# Nanobody mutations against a bacterial cytidine deaminase

Target sequence: MTADPLVAAAAIARSRAFAPYSKFQVGAALETADGAIVMGCNVESASYGLTMCAERTAIFKGVSEGLRRFVKVAVVTDTDAPTPPCGACRQLLWEFAPDAVVLLANLKGDVLKFTVRELLPAAFDAGQLGG

Starting nanobody: QVQLQESGGGLVEAGGSLRLSCLGSGLTSRSYAMGWFRQAPGKEREFVASIEANGSPTNYADSVKGRFTISRDNAKNTVYLQMSSLKPEDTAVYYCAGVTPTRQVVWGQGTQVTVSS

The site centred on the target's helix from Pro5 to Arg16 and its strand from Gly35 to Met39, with Glu65 and several loops nearby. Numbering is sequential along each chain, not by an antibody scheme.

All structures and binding outcomes here were computed, not measured. Each round mutated the template, meaning the best binder so far, and was compared with it.

## Round 1: Ala33→Asp, Pro57→Leu, Thr102→Leu

Ala33 in CDR1 grazed target Ile12 and Arg16, Pro57 in CDR2 grazed target Ser15, and Thr102 in CDR3 had no lasting contact. The triple variant was predicted to be a much stronger binder and became the template.

Asp33 packed against target Ile12 and formed a salt bridge with Arg16, while both leucines contributed little or no contact. The charge pair was the likeliest explanation, though it was not tested alone.

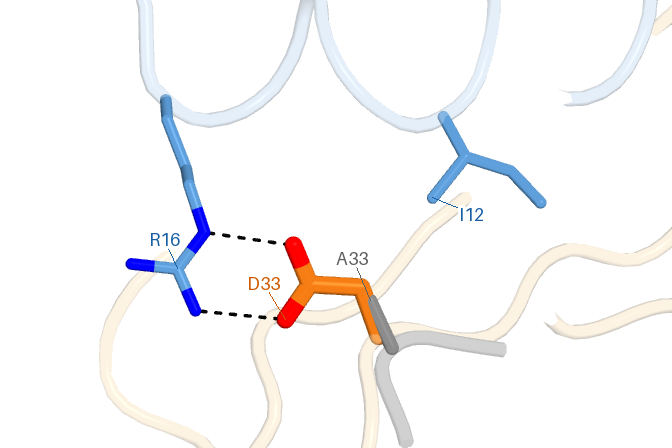
Ala33→Asp beside target Ile12 and Arg16, with the old side chain gray, the new one orange and target residues blue. In every panel, a dashed line is a polar contact in that particular model; the discussion ignores those that don't recur across predictions.

## Round 2: Val99→Ala

Val99 in CDR3 rested against target Ala9 and Met39. The mutant was modelled as a looser binder than the template and was dropped.

Ala99 touched target Ile12 and Met39, leaving Ala9 to the binder's Val105, and binder Arg103 lost contact with target Ala36. The smaller side chain probably filled this hydrophobic space less well.

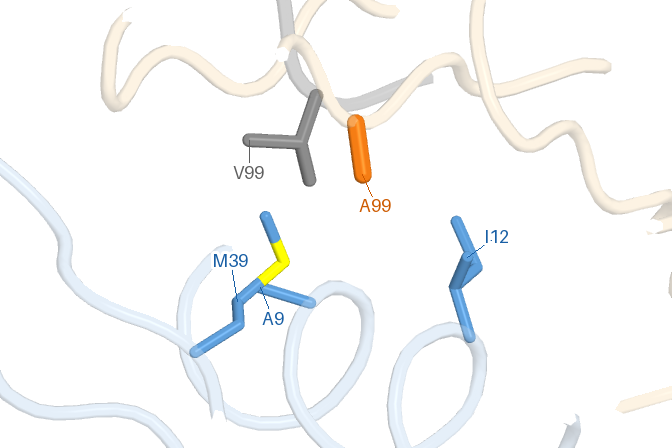
Val99→Ala with target Ala9, Ile12 and Met39.

## Round 3: Arg103→Glu

Arg103 in CDR3 lay against target Ala36 and Ile37, with a backbone hydrogen bond to Ile37 and a salt bridge to Glu65. The mutation greatly destabilized the predicted complex and was discarded.

Glu103 still touched target Ile37 but lost the other interactions. It also put a negative charge near target Glu65, probably turning attraction into repulsion.

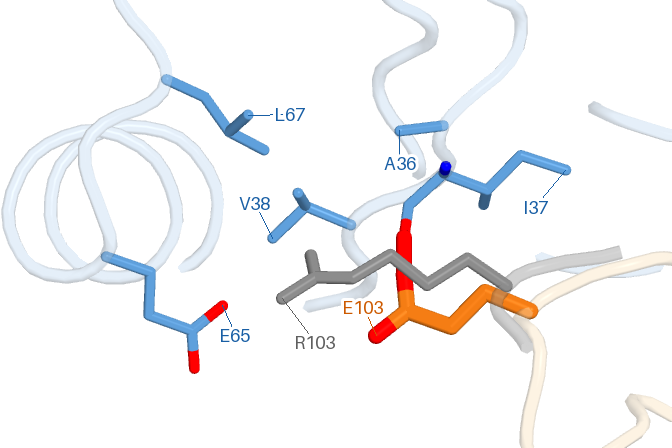
Arg103→Glu with target Ala36, Ile37 and Glu65.

## Round 4: Met34→Ile, Ala53→Trp

Met34 in CDR1 brushed target Ile12, and Ala53 in CDR2 brushed target Arg16. With both mutations the binder was expected to bind about as before, so the template stayed.

Ile34 had no stable contact, and Trp53 only skimmed target Arg16 despite its size. Both positions seemed peripheral to the interface.

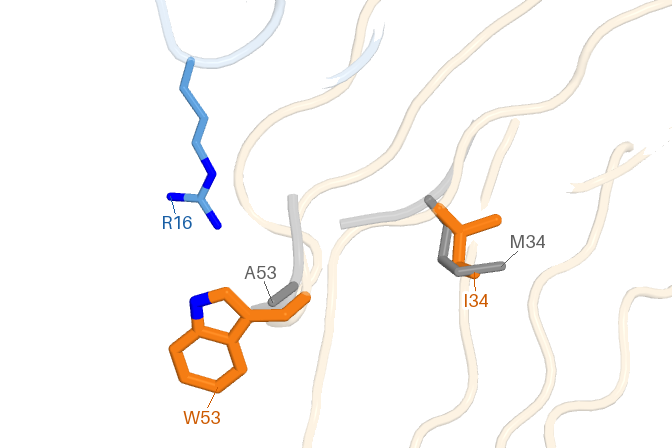
Ala53→Trp and Met34→Ile, with target Arg16.

## Round 5: Ala97→Trp

Ala97, at the base of CDR3, made only faint contact with target Ile12. The variant showed sharply reduced predicted binding and was rejected.

The binder could not be placed reliably on the target. An indole ring was probably too large to fit against the helix here.

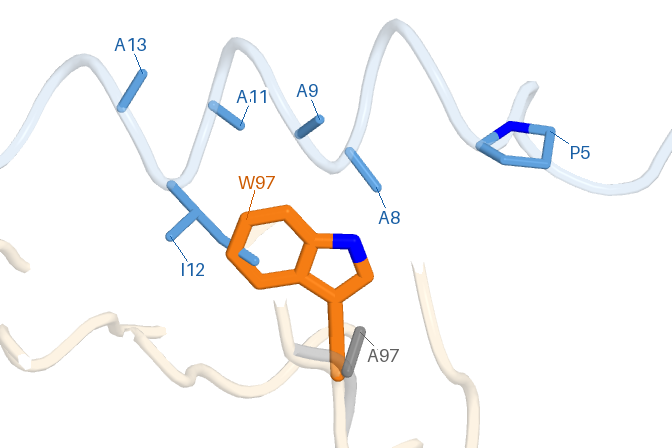
Ala97→Trp laid onto the template's pose, with target Ala8, Ala9 and Ile12.

## Round 6: Asp33→Phe

Asp33 packed against target Ile12 and paired with the charge of Arg16. The Phe33 variant was predicted to be a far weaker binder, and Asp33 was retained.

No dependable binding arrangement emerged. Losing the salt bridge and adding a bulky ring could both have contributed.

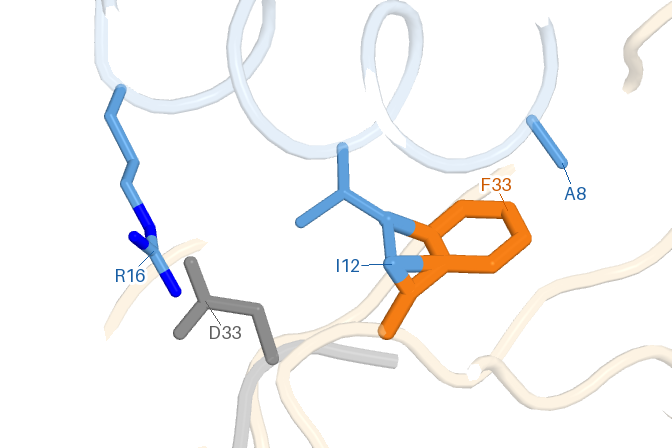
Asp33→Phe with target Ala8, Ile12 and Arg16.

## Round 7: Ser50→Gln, Asn59→Pro

In CDR2, Ser50 lightly touched target Ile12 and Ser15, and Asn59 rested on Ser15. The resulting binder was modelled as much looser than the template and was set aside.

Its position on the target was uncertain. Glutamine may have crowded the helix, or proline, which lacks a backbone NH, may have disturbed the binder's own strand.

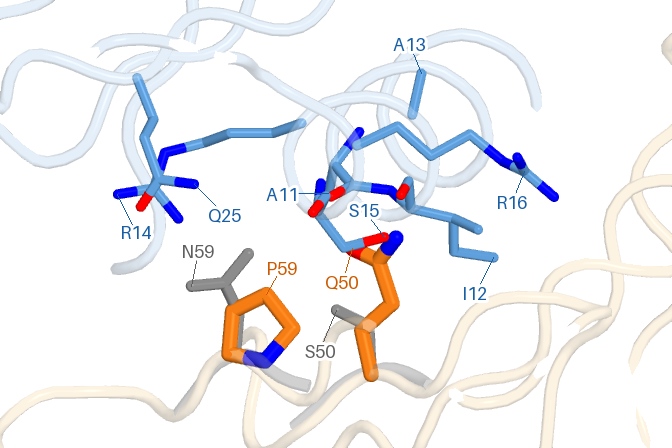
Ser50→Gln and Asn59→Pro laid onto the template's pose, with target Ile12 and Ser15.

## Round 8: Glu52→Tyr, Ala97→Met

Glu52 in CDR2 packed against target Arg16 and formed a salt bridge with it, while Ala97 grazed target Ile12. The pair destabilized the computed complex and was not kept.

Tyr52 preserved the packing without the charge pair, and Met97 reached target Ala8, Ala9 and Ile12. The added contacts may have reflected crowding, consistent with Trp97, but the tyrosine could also have been responsible.

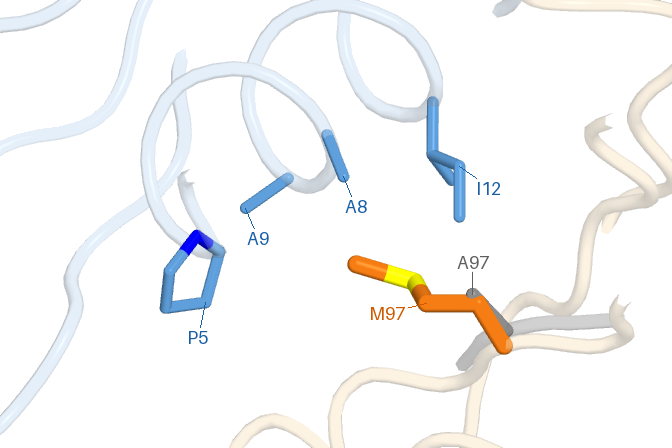
Ala97→Met with target Ala8, Ala9 and Ile12.

## Round 9: Gly98→Arg, Arg103→Lys

Gly98 in CDR3 skimmed target Ile12, and Arg103 held the target's strand and Glu65. Given these mutations, the binder was expected to bind worse, so the template stood.

Lys103 reproduced arginine's interactions, salt bridge included, and Arg98 remained marginal. The contacts did not explain the decline, though CDR3 may have needed glycine's backbone freedom.

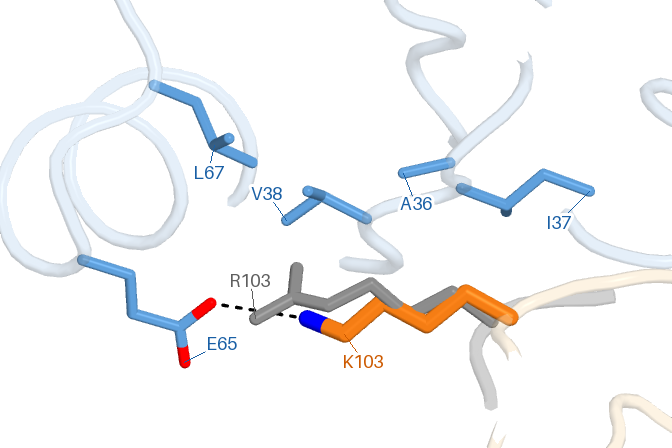
Arg103→Lys with target Ala36, Ile37 and Glu65.

## Round 10: Gly35→Thr, Glu52→Pro

The binder's Gly35, in CDR1, just reached target Ile12, and Glu52 was paired with target Arg16. The variant showed greatly reduced binding in the prediction and was discarded.

No trustworthy pose was obtained. Threonine may have lacked room where glycine had no side chain, or proline may have distorted CDR2.

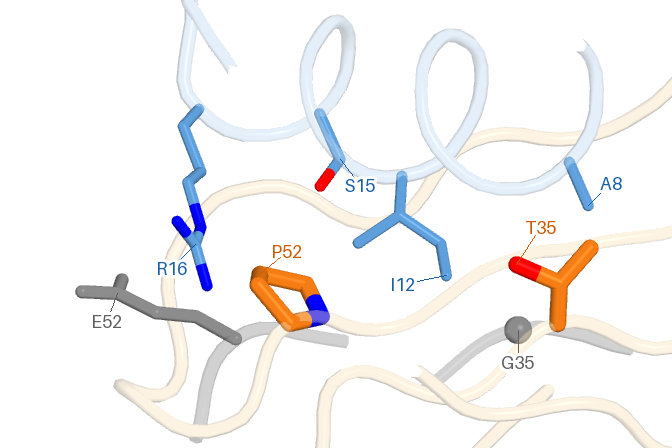
Glu52→Pro and Gly35→Thr with target Ile12, Ser15 and Arg16.

## Round 11: Leu57→Tyr, Arg103→Gly

Leu57 brushed target Ser15 and Arg16, while Arg103 engaged target Ala36, Ile37 and Glu65. This variant was computed to be a weaker binder and was dropped.

Tyr57 only grazed target Ser15. Gly103 lost the salt bridge and backbone hydrogen bond, keeping faint contacts with target Ala9, Ile37 and Met39. That loss was the likelier cause, and extra packing by binder Val99 and Val105 did not compensate.

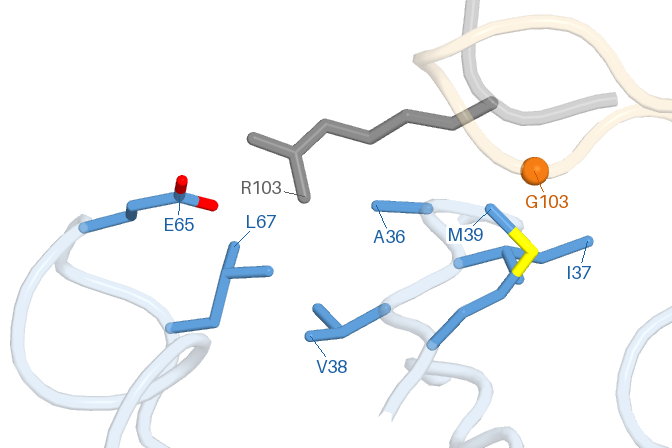
Arg103→Gly with target Ala36, Ile37, Met39 and Glu65.

## Round 12: Ala53→Leu, Gly98→Ser

Ala53 had slight contact with target Arg16, as did Gly98 with target Ile12. The double mutant was predicted to bind more loosely, leaving the template in place.

Both new residues stayed marginal. Binder Leu57 settled against target Arg16, while binder Glu52 lost its salt bridge to that residue. Since tryptophan had been tolerated at 53, replacing Gly98 was the more probable cause.

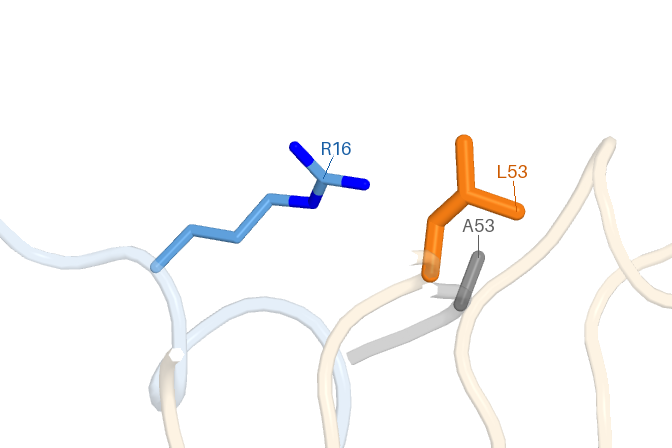
Ala53→Leu beside target Arg16.

## Round 13: Glu52→Thr, Gln104→Arg

Glu52 had its packing and salt bridge with target Arg16, whereas Gln104 in CDR3 made no consistent contact. The mutations greatly stabilized the modelled complex, and this variant became the template.

Thr52 kept the packing but not the salt bridge, so that charge pair was evidently dispensable. Arg104 lay against target Gly35 and hydrogen-bonded to the backbone of Asp34 and Gly35. Binder Leu57 also packed against target Ser15. Either a compact fit at 52 or the new hydrogen bonds could have helped.

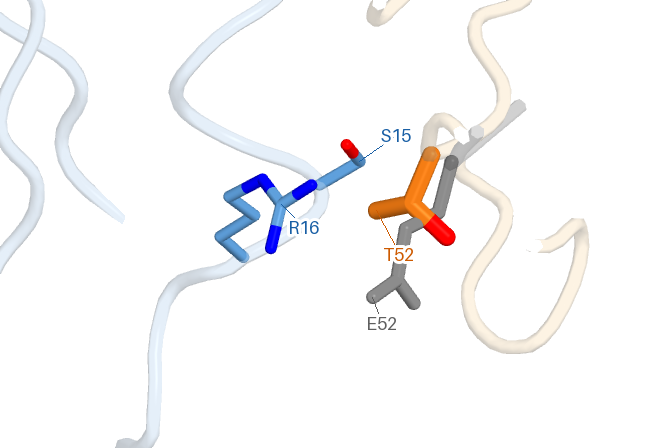
Glu52→Thr with target Ser15 and Arg16.

## Round 14: Thr52→Asp, Arg103→Asn, Arg104→Lys

Thr52 rested on target Arg16, Arg103 bound the target's strand and Glu65, and Arg104 bonded to the backbone of target Asp34 and Gly35. With all three replaced, the binder was expected to bind far worse, and none was kept.

Asp52 touched target Arg16 without forming a salt bridge. Asn103 packed and hydrogen-bonded at target Ile37 but lost Glu65, and Lys104 had no lasting contact. Binder Ser50, Leu57 and Val105 also lost or changed partners. The loss at 103 fitted earlier rounds but was not isolated.

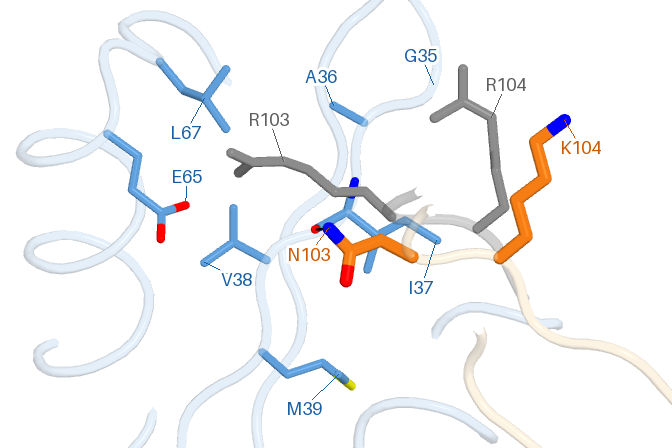
Arg103→Asn and Arg104→Lys with target Gly35, Ile37 and Glu65.

## Round 15: Val105→Phe

Val105 in CDR3 sat against target Pro5 and Ile37. The variant showed improved predicted binding and became the template.

Phe105 covered target Pro5, Ala8 and Ala9, while binder Val99 picked up target Ile37 and binder Arg103 reached target Leu67. The small side chains on this stretch of helix probably left a shallow nonpolar surface suited to a flat ring.

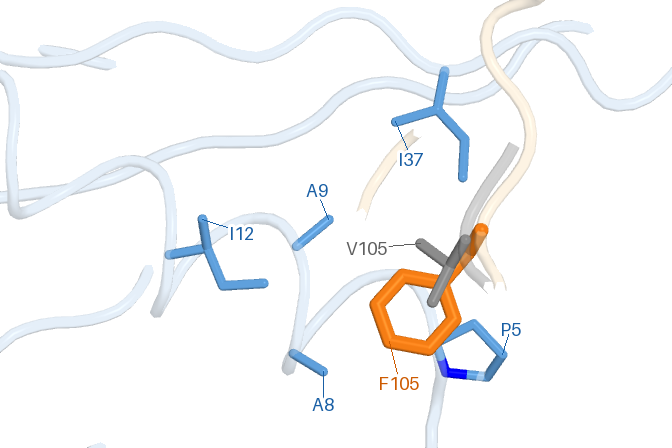
Val105→Phe with target Pro5, Ala8, Ala9 and Ile37.

## Round 16: Asp33→Tyr, Ser50→Thr, Thr52→His

Asp33 formed its salt bridge with target Arg16, Ser50 packed against target Ile12, and Thr52 against Arg16. The triple variant was predicted to be a much weaker binder and was rejected.

Tyr33 touched target Ile12, Arg16 and Met39 and hydrogen-bonded to Arg16. Thr50 added target Ser15, and His52 stayed on Arg16. As with Phe33, an aromatic ring seemed a poor substitute for the charge pair, although the other mutations may have shared the blame.

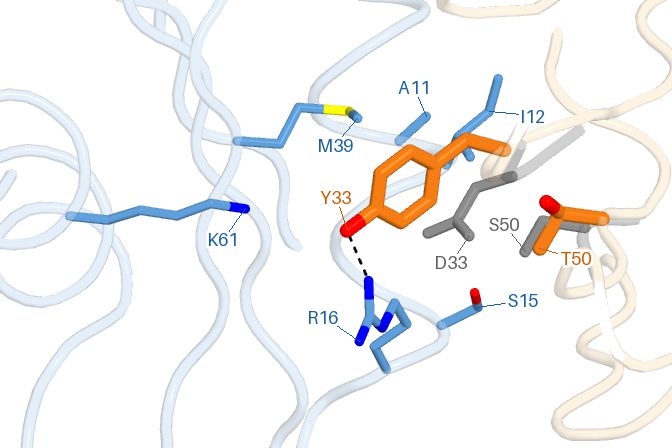
Asp33→Tyr and Ser50→Thr with target Ile12, Ser15, Arg16 and Met39.

## Round 17: Arg104→Ser

Arg104 lay against target Gly35 and hydrogen-bonded to the backbone there and at Asp34. The mutant was modelled as binding about as tightly as the template, which was retained.

Ser104 had no stable contact, so those hydrogen bonds apparently added little. This suggested that Thr52 had supplied most of the gain in round 13, though it was never introduced alone.

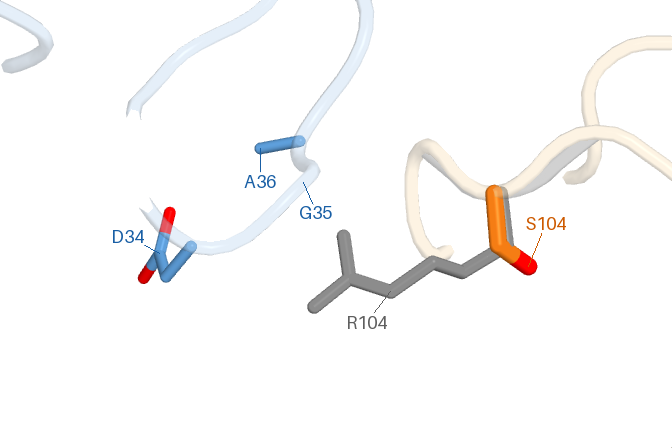
Arg104→Ser with target Asp34, Gly35 and Ala36.

## The resulting design

The best design overall came from round 15 and carried Ala33→Asp, Glu52→Thr, Pro57→Leu, Thr102→Leu, Gln104→Arg and Val105→Phe. It was predicted to bind far better than the starting nanobody, with a confidently modelled interface.

Final sequence: QVQLQESGGGLVEAGGSLRLSCLGSGLTSRSYDMGWFRQAPGKEREFVASITANGSLTNYADSVKGRFTISRDNAKNTVYLQMSSLKPEDTAVYYCAGVTPLRRFVWGQGTQVTVSS

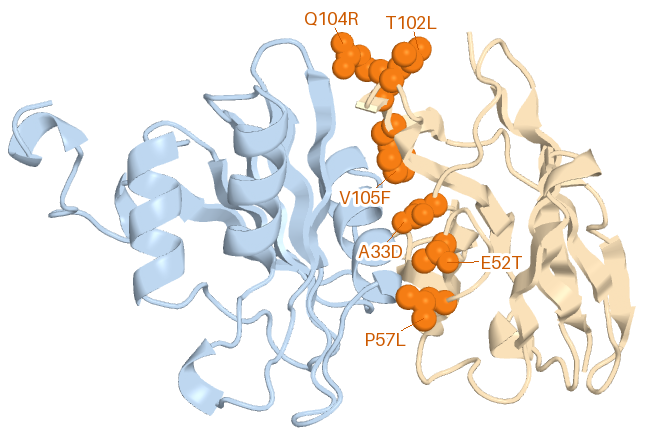
The final complex, with the target pale blue, the binder pale orange and the side chains that differ from the start as orange spheres.

## What this target wants from a binder

The predictions favored nonpolar cover for the target's helix: binder Val99 against Ala9 and the neighbouring Ile37 and Met39, and the aromatic Phe105 over Pro5, Ala8 and Ala9. The binder's framework residues Phe37, Phe47 and Trp107 extended this surface but were never varied.

They also favored two charge pairs, binder Asp33 with target Arg16 and binder Arg103 with target Glu65, the arginine also bonding backbone to backbone with target Ile37. A small neutral threonine appeared to suit binder position 52, while 53 and 104 seemed more permissive.

The predictions argued against a negative charge at binder position 103, aromatics at 33, bulk at 97 and shrinking Val99. Less certainly, because these mutations came with others, they disfavored replacing binder Gly35 or Gly98, enlarging Ser50, and proline at 52 or 59.